User: Which surface of this DUF134 domain-containing protein does the antibody Fv cover?

Target: MPRWRWRIQGRGRPPKDRLIRMALRGLVFAPLDNAGVPLQSPPIYLRPDEFEALRLVYLEGKTQEEAANMMRVSRGTLWRALDSGRKKVVQALVERRPLIVGS

Starting Fv: VH: QVQLVQSGSELKKPGASVKVSCKASGYTFTDHSINWVRQAPGQGLEWMGWIKTYVGIPTYAQGFTGRFVFSLDTSVSTAYLQISSLKAEDTAVYYCARRGFTKTRRSYQYIGLDVWGQGTTVTVSS VL: DIQMTQSPSTLSASVGDRVTITCRASQSISNNLAWYQQKPGKAPKLLIYKASNLASGVPSRFSGSGSGTEFTLTISSLQPDDFATYYCQQSYKLPWTFGQGTKLEIK

Co-folded model of the target and the binder:
Amino acid sequence: MPRWRWRIQGRGRPPKDRLIRMALRGLVFAPLDNAGVPLQSPPIYLRPDEFEALRLVYLEGKTQEEAANMMRVSRGTLWRALDSGRKKVVQALVERRPLIVGS
Amino acid sequence: QVQLVQSGSELKKPGASVKVSCKASGYTFTDHSINWVRQAPGQGLEWMGWIKTYVGIPTYAQGFTGRFVFSLDTSVSTAYLQISSLKAEDTAVYYCARRGFTKTRRSYQYIGLDVWGQGTTVTVSS
Amino acid sequence: DIQMTQSPSTLSASVGDRVTITCRASQSISNNLAWYQQKPGKAPKLLIYKASNLASGVPSRFSGSGSGTEFTLTISSLQPDDFATYYCQQSYKLPWTFGQGTKLEIK
């Protein structure tokens, strides 16, 4: 099982080199072509907070308020992570793009 | 400006090793595969294989499954070709090239090898 | 492996001529064909992808056509900058393969 940790890089998107390192350390879901070879399209980066929000709400069945408390963030912050995270997962499926879960 | 810049030409003896670098700039390195193409003196182009940059998984054409190794250092947006146990027949220009794409509404369409490095001449002679 | 055979191997032409280069695949590759231009001492440059689509920045005098096993590259009015070697390349099945090249020379 790949090792990953909850990381918060502050506001805004991570630096390019950190996204590249995150891809090499994190969990990767890669779409395959008909010959079983990974497709090379631009990866979608699911942040650790987006992943945790999705896990708490959709897998563990927590309310958004409960999930926000468990993550020690505001309800608004939790909602933004949840909204962004679910859009990224759907986008990866629809656009057949690698989904990289960061640590 | 999107570009691939390769390391300089190499003169080697049989049995030695060489490592060619290919540094990308002007685009997100992990968005595009890196392909390696060989051109022997006076000959045409030969696809050696590619490496998927978001996972570091190489694929080699059949003639390149032994002494040829593709690798990456994503922290510096660089791909590498290493050739071990060099032979005179390895004398060639080695190109790196990225595979381009364009976005449609809901998918990506590949457009061939749209950006090439300048080439690295490897000469193997006793 | 899919063999790509170009004809002619060498073509002599004058500025202003209409030039056609052909590429034949040993089996159907649908439209998975690209054309590249290479000048001496330089890297190849992508001209055409998916048999008929013009790559970014390529002059409109270049065009491509064909599907299946037969493909053509056409230069409608040859310019001095067009004297080079041209390669077709299939991307249908691994390993990717190039044609042997067509050298376009000034007459």

Expert: Mainly the loop from P38 to P43 and the neighbouring stretch from V94 to P98, with Q40 at the centre. Binder residues carry a VH or VL label and are numbered sequentially along each chain; unlabelled residues are the target's. All structures and binding changes here are computed predictions, not observations.

User: With the starting Fv as the baseline, true or false: VH Y108N would cost some binding.

Expert: True, predicted binding falls sharply. In CDR-H3, the tyrosine rests against S41, P42 and R97, bridging both target stretches. Asparagine yields no reliable pose, probably because it is too small to replace the ring.

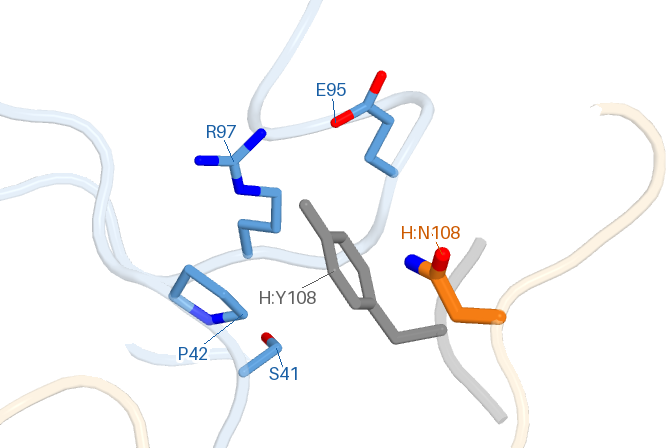
VH Y108N overlaid on the baseline pose near S41, P42 and R97, with the old side chain gray, the new orange and target residues blue. Each close-up shows one of several predicted models, with close polar atoms joined by dashes; the text follows the consensus of the predictions, so the two can differ.

User: Is the VL N32Y design predicted to bind more strongly?

Expert: No, it appears to bind far more weakly. This CDR-L1 asparagine has no consistent target contact, yet tyrosine leaves the complex without a dependable pose. The contacts don't explain why.

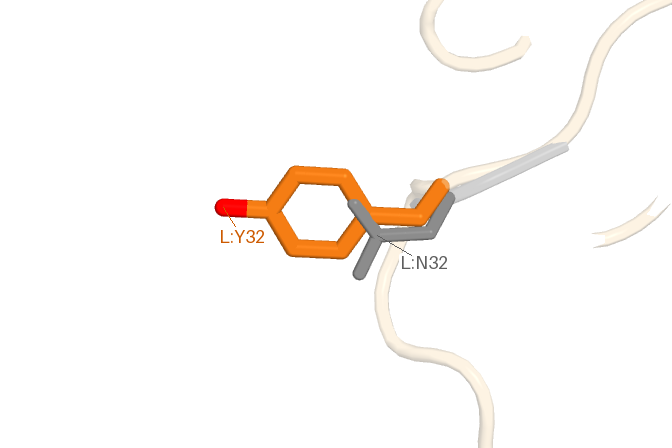
VL N32Y overlaid on the baseline pose, with no target residue close enough to draw.

User: Tell me whether VH S107R gains or loses affinity.

Expert: It gains predicted affinity and becomes the baseline. The CDR-H3 serine makes no lasting contact, whereas arginine lies against R96. That packing may outweigh both their like charges and the loss of a hydrogen bond between VH T30 and Y45.

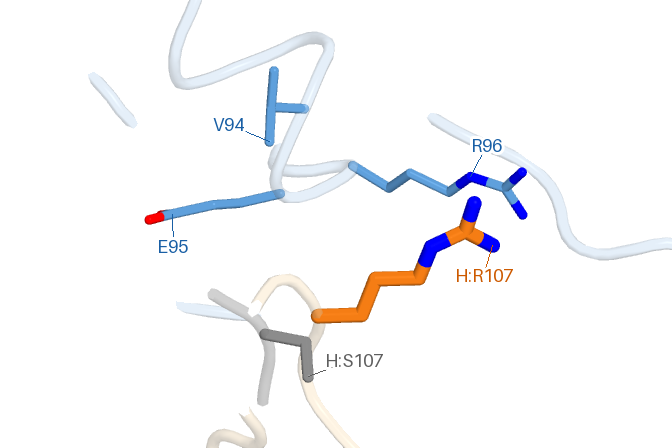
VH S107R beside V94, E95 and R96.

User: Does VH D31Q retain, exceed or fall short of the new baseline's binding?

Expert: It falls far short in the prediction. In this baseline, the CDR-H1 aspartate forms a salt bridge with R13 and touches P42. Glutamine, longer and neutral, cannot form that bridge, which may be why no convincing pose emerges.

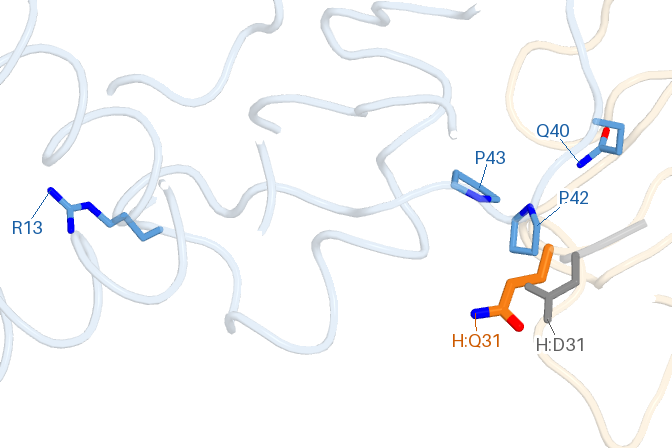
VH D31Q near R13, Q40 and P42.

User: Tell me if VH Y108V compromises binding.

Expert: Yes, modelled binding is severely compromised, and the pose becomes uncertain. Valine is hydrophobic but short and branched, so it presumably cannot span S41, P42 and R97 as the flat ring does.

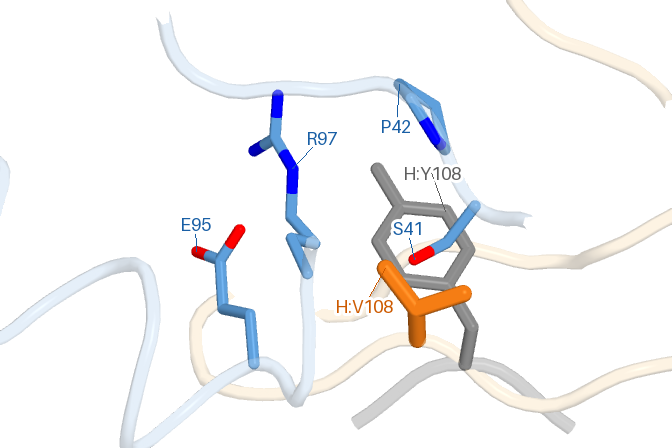
VH Y108V near S41, P42 and R97.

User: True or false: VH Y54W would weaken binding.

Expert: True, the predicted loss is large. This CDR-H2 tyrosine nestles among Q40, P43, P98 and I100. Tryptophan gives no trustworthy pose despite being aromatic, suggesting that the bigger ring system does not fit.

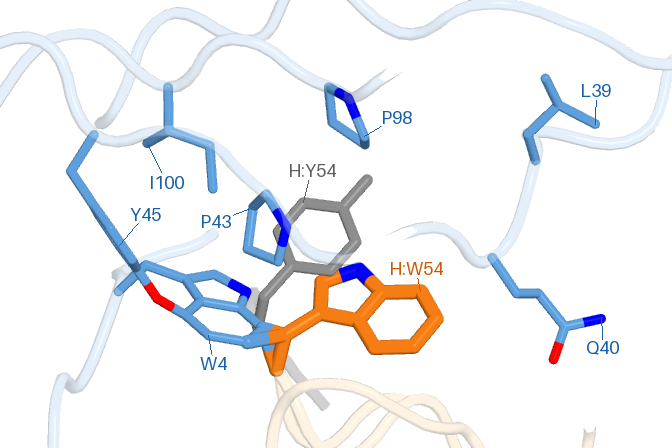
VH Y54W among Q40, P43, P98 and I100.

User: Is VH R107P expected to bind more strongly?

Expert: No, it appears comparable, so arginine stays. Proline only grazes V94, E95 and R96, and VH K103 loses its salt bridge with E95. In apparent compensation, VH Y108 gains packing and a backbone hydrogen bond with E95, plus a hydrogen bond to R97.

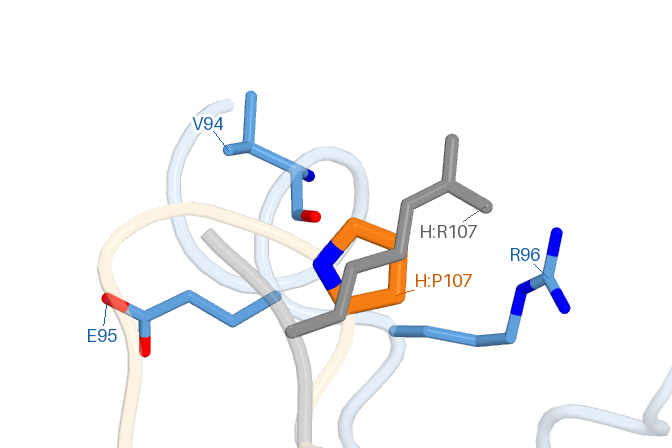
VH R107P beside V94, E95 and R96.

User: Does VH T53Q gain or lose affinity?

Expert: It loses a great deal of predicted affinity. The CDR-H2 threonine hydrogen-bonds to Q40 through both backbone and side chain. Glutamine gives no settled pose; its polar group probably reaches too far to preserve that geometry.

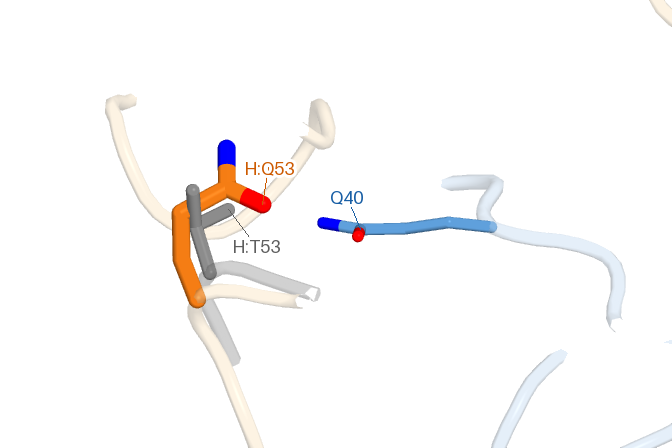
VH T53Q overlaid on the baseline pose beside Q40.

User: Determine whether VH F101T retains, exceeds or falls short of the baseline's binding.

Expert: It is computed to fall far short. The CDR-H3 phenylalanine covers S41 and P42, while threonine merely brushes Q40. Aromatic faces stack well on proline, and losing that surface is the likely cost.

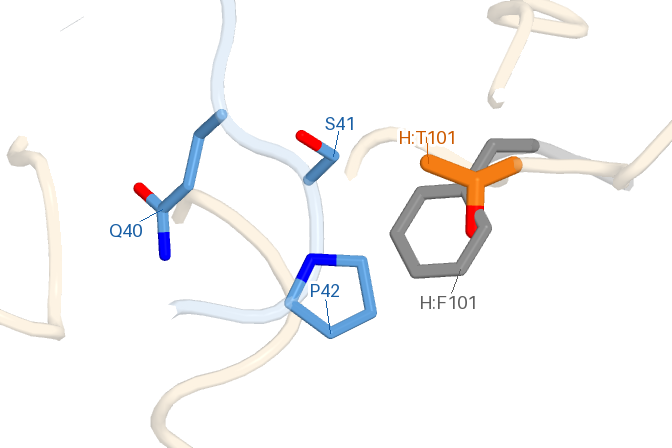
VH F101T near Q40, S41 and P42.

User: Does VH Y54E compromise binding?

Expert: Yes, predicted binding drops steeply, with no credible pose. Glutamate would put a charge where tyrosine meets the nonpolar P43, P98 and I100. Together with the tryptophan result, this suggests the site selects for both ring size and chemistry.

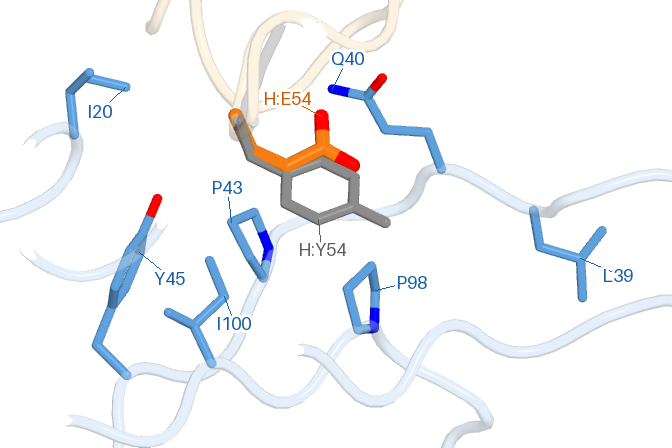
VH Y54E overlaid on the baseline pose among Q40, P43, P98 and I100.

User: True or false: VH Y108E would cost some binding.

Expert: True, much of the modelled binding is lost. Glutamate might in principle pair with R97, but no stable pose is found. Since asparagine and valine also fail, the ring's broad contact with S41, P42 and R97 seems to be what matters.

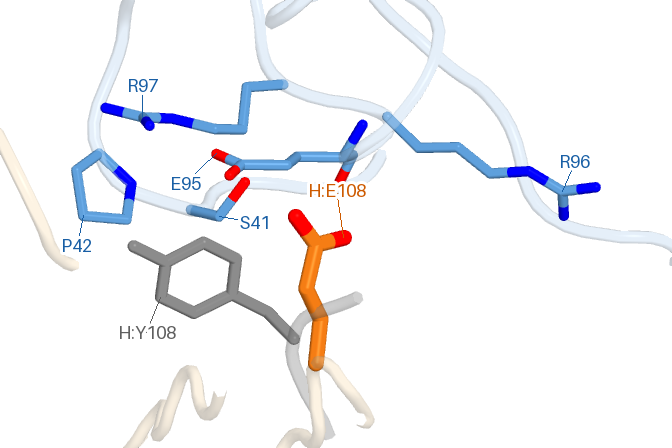
VH Y108E overlaid on the baseline pose near S41, P42 and R97.

User: Is VH D31V predicted to bind more strongly?

Expert: No, it appears much weaker, and its placement is unreliable. Valine could offer P42 a nonpolar surface but, like glutamine, cannot form the R13 salt bridge. Both results point toward a short, acidic side chain.

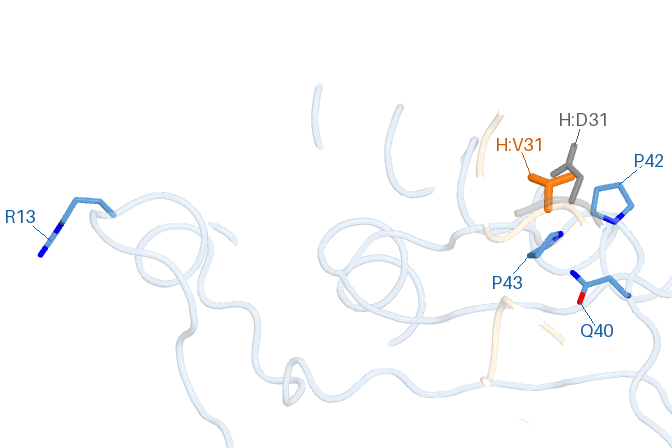
VH D31V near R13, Q40 and P42.

User: Tell me whether VH K52L gains or loses affinity.

Expert: It gains in the prediction and joins VH S107R in the baseline. The CDR-H2 lysine only skims P38 and Q40, whereas leucine presses against W6 and P38, nonpolar partners that should suit it. The pose also shifts, bringing VH P58, VH Y60 and VH T65 to R7, so the benefit may extend beyond the leucine.

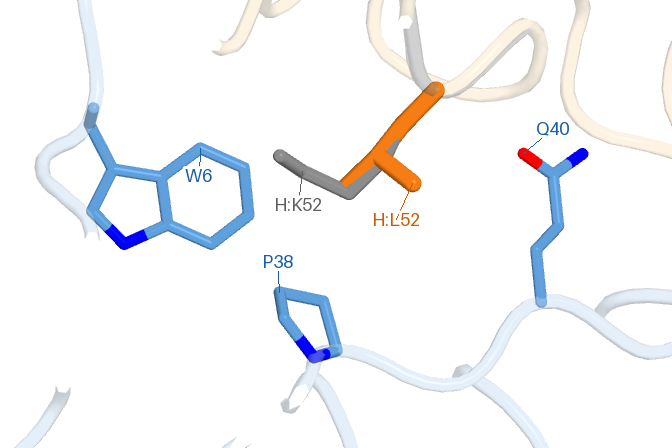
VH K52L near W6, P38 and Q40, with the old binder overlaid on the new pose.

User: Does VH Y110Q retain, exceed or fall short of that baseline's binding?

Expert: It retains the predicted binding, and tyrosine is kept. This CDR-H3 ring contacts L39 and Q40 and hydrogen-bonds to S41. Glutamine still touches L39 and bonds to the Q40 backbone instead, while VH L52 gains contact with Q40, apparently an even trade.

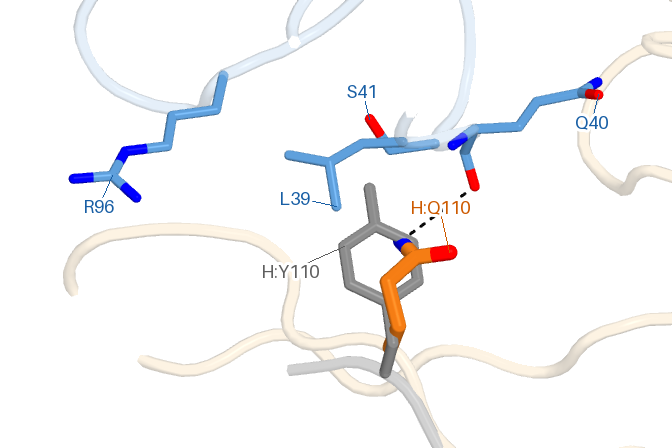
VH Y110Q beside L39, Q40 and S41.

User: Tell me if VH R106S compromises binding.

Expert: No, computed binding is intact, and the baseline stands. The CDR-H3 arginine leans on V94 and forms a salt bridge with E95; serine hardly reaches either. Those contacts seem to contribute little overall.

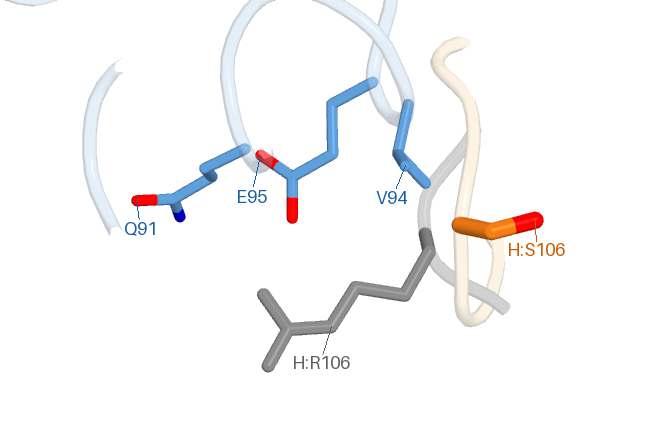
VH R106S near Q91, V94 and E95.

User: True or false: VL Y92L would reduce binding.

Expert: False; predicted binding is retained, without a gain worth keeping. Either side chain at this CDR-L3 position makes only glancing contact with A35 and V37, which may explain the tolerance. VH P58 loses contact with R7 at no evident cost.

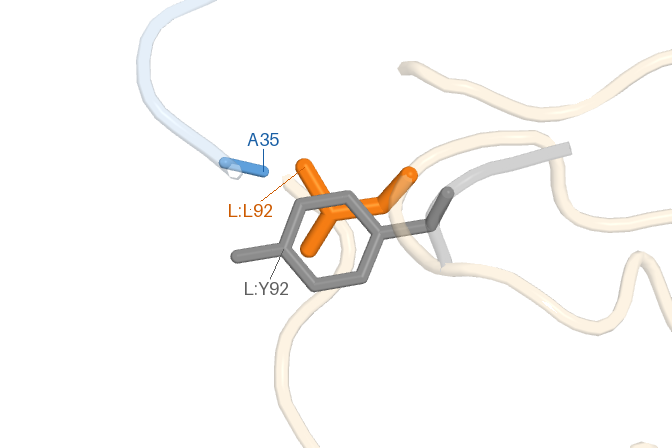
VL Y92L beside A35.

User: Is VL S91M predicted to bind more strongly?

Expert: Yes, it appears stronger and enters the baseline. Neither serine nor methionine at this CDR-L3 position contacts the target consistently. However, VH Y110 now packs against S41, VL Y92 against A35 and VL W96 against V37, so methionine may act by supporting its neighbours.

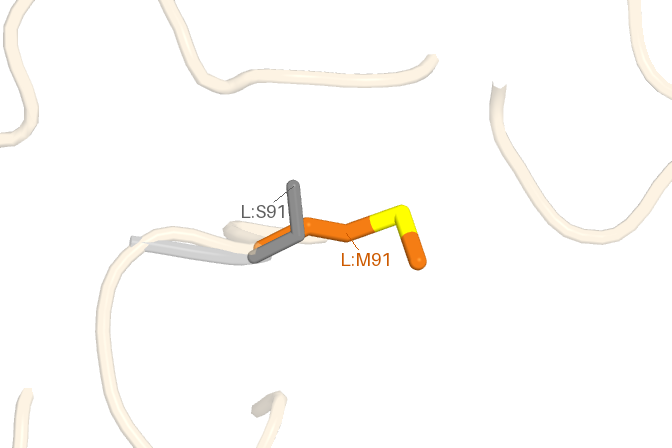
VL S91M, with no target residue close enough to draw.

User: Does VH S33Y gain or lose affinity?

Expert: It loses predicted affinity and is dropped. Tyrosine keeps this CDR-H1 position's backbone hydrogen bond to Q40 and adds packing there, while VH Y54 gains V28. But framework residue VH T74 loses its backbone hydrogen bond and packing with D17, suggesting that the extra bulk displaces the binder.

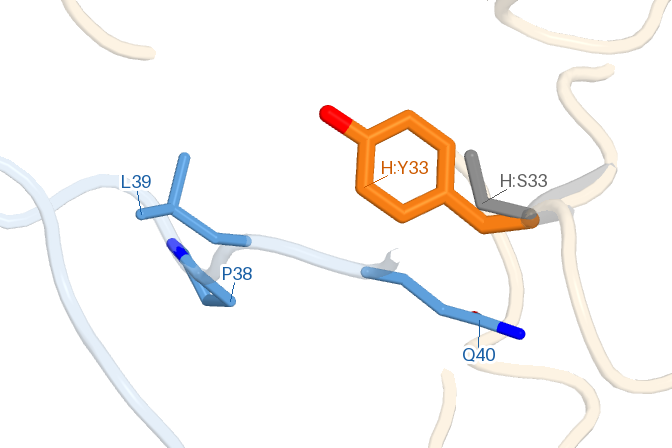
VH S33Y near P38, L39 and Q40, with the old binder overlaid on the new pose.

User: Which design is best overall?

Expert: The one carrying VH S107R, VH K52L and VL S91M. It is predicted to bind far better than the starting Fv, with a confidently modelled interface.

Final Fv: VH: QVQLVQSGSELKKPGASVKVSCKASGYTFTDHSINWVRQAPGQGLEWMGWILTYVGIPTYAQGFTGRFVFSLDTSVSTAYLQISSLKAEDTAVYYCARRGFTKTRRRYQYIGLDVWGQGTTVTVSS VL: DIQMTQSPSTLSASVGDRVTITCRASQSISNNLAWYQQKPGKAPKLLIYKASNLASGVPSRFSGSGSGTEFTLTISSLQPDDFATYYCQQMYKLPWTFGQGTKLEIK

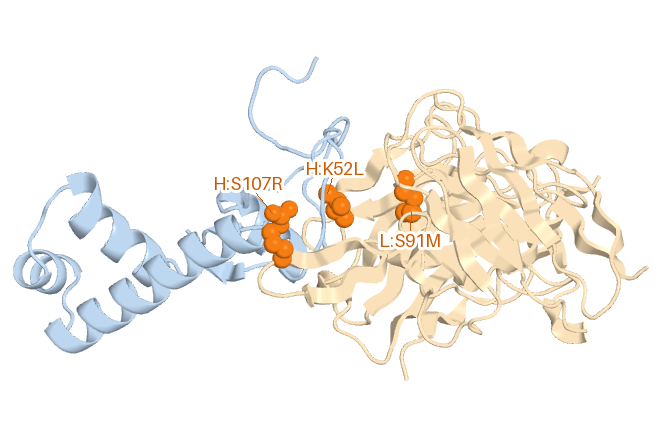
The final complex, with the target pale blue, the binder pale orange and the changed side chains as orange spheres.

User: What does this target want from a binder?

Expert: The predictions favor hydrogen bonds to Q40 from VH T30, VH S33 and VH T53, surrounded by aromatic rings: VH Y54 against P43, P98 and I100, and VH F101 and VH Y108 over S41 and P42. They also favor aspartate at VH 31, although its R13 salt bridge is absent from the final model.

Around that core, they prefer nonpolar leucine at VH 52 for W6 and P38, arginine or proline at VH 107 near R96, and methionine as likely indirect support at VL 91. VH 106, VH 110 and VL 92 each tolerate the alternative tried.

They argue against replacing the three core rings, even with tryptophan at VH 54, removing the acid at VH 31, lengthening VH 53, or adding a bulky tyrosine at VH 33 or VL 32.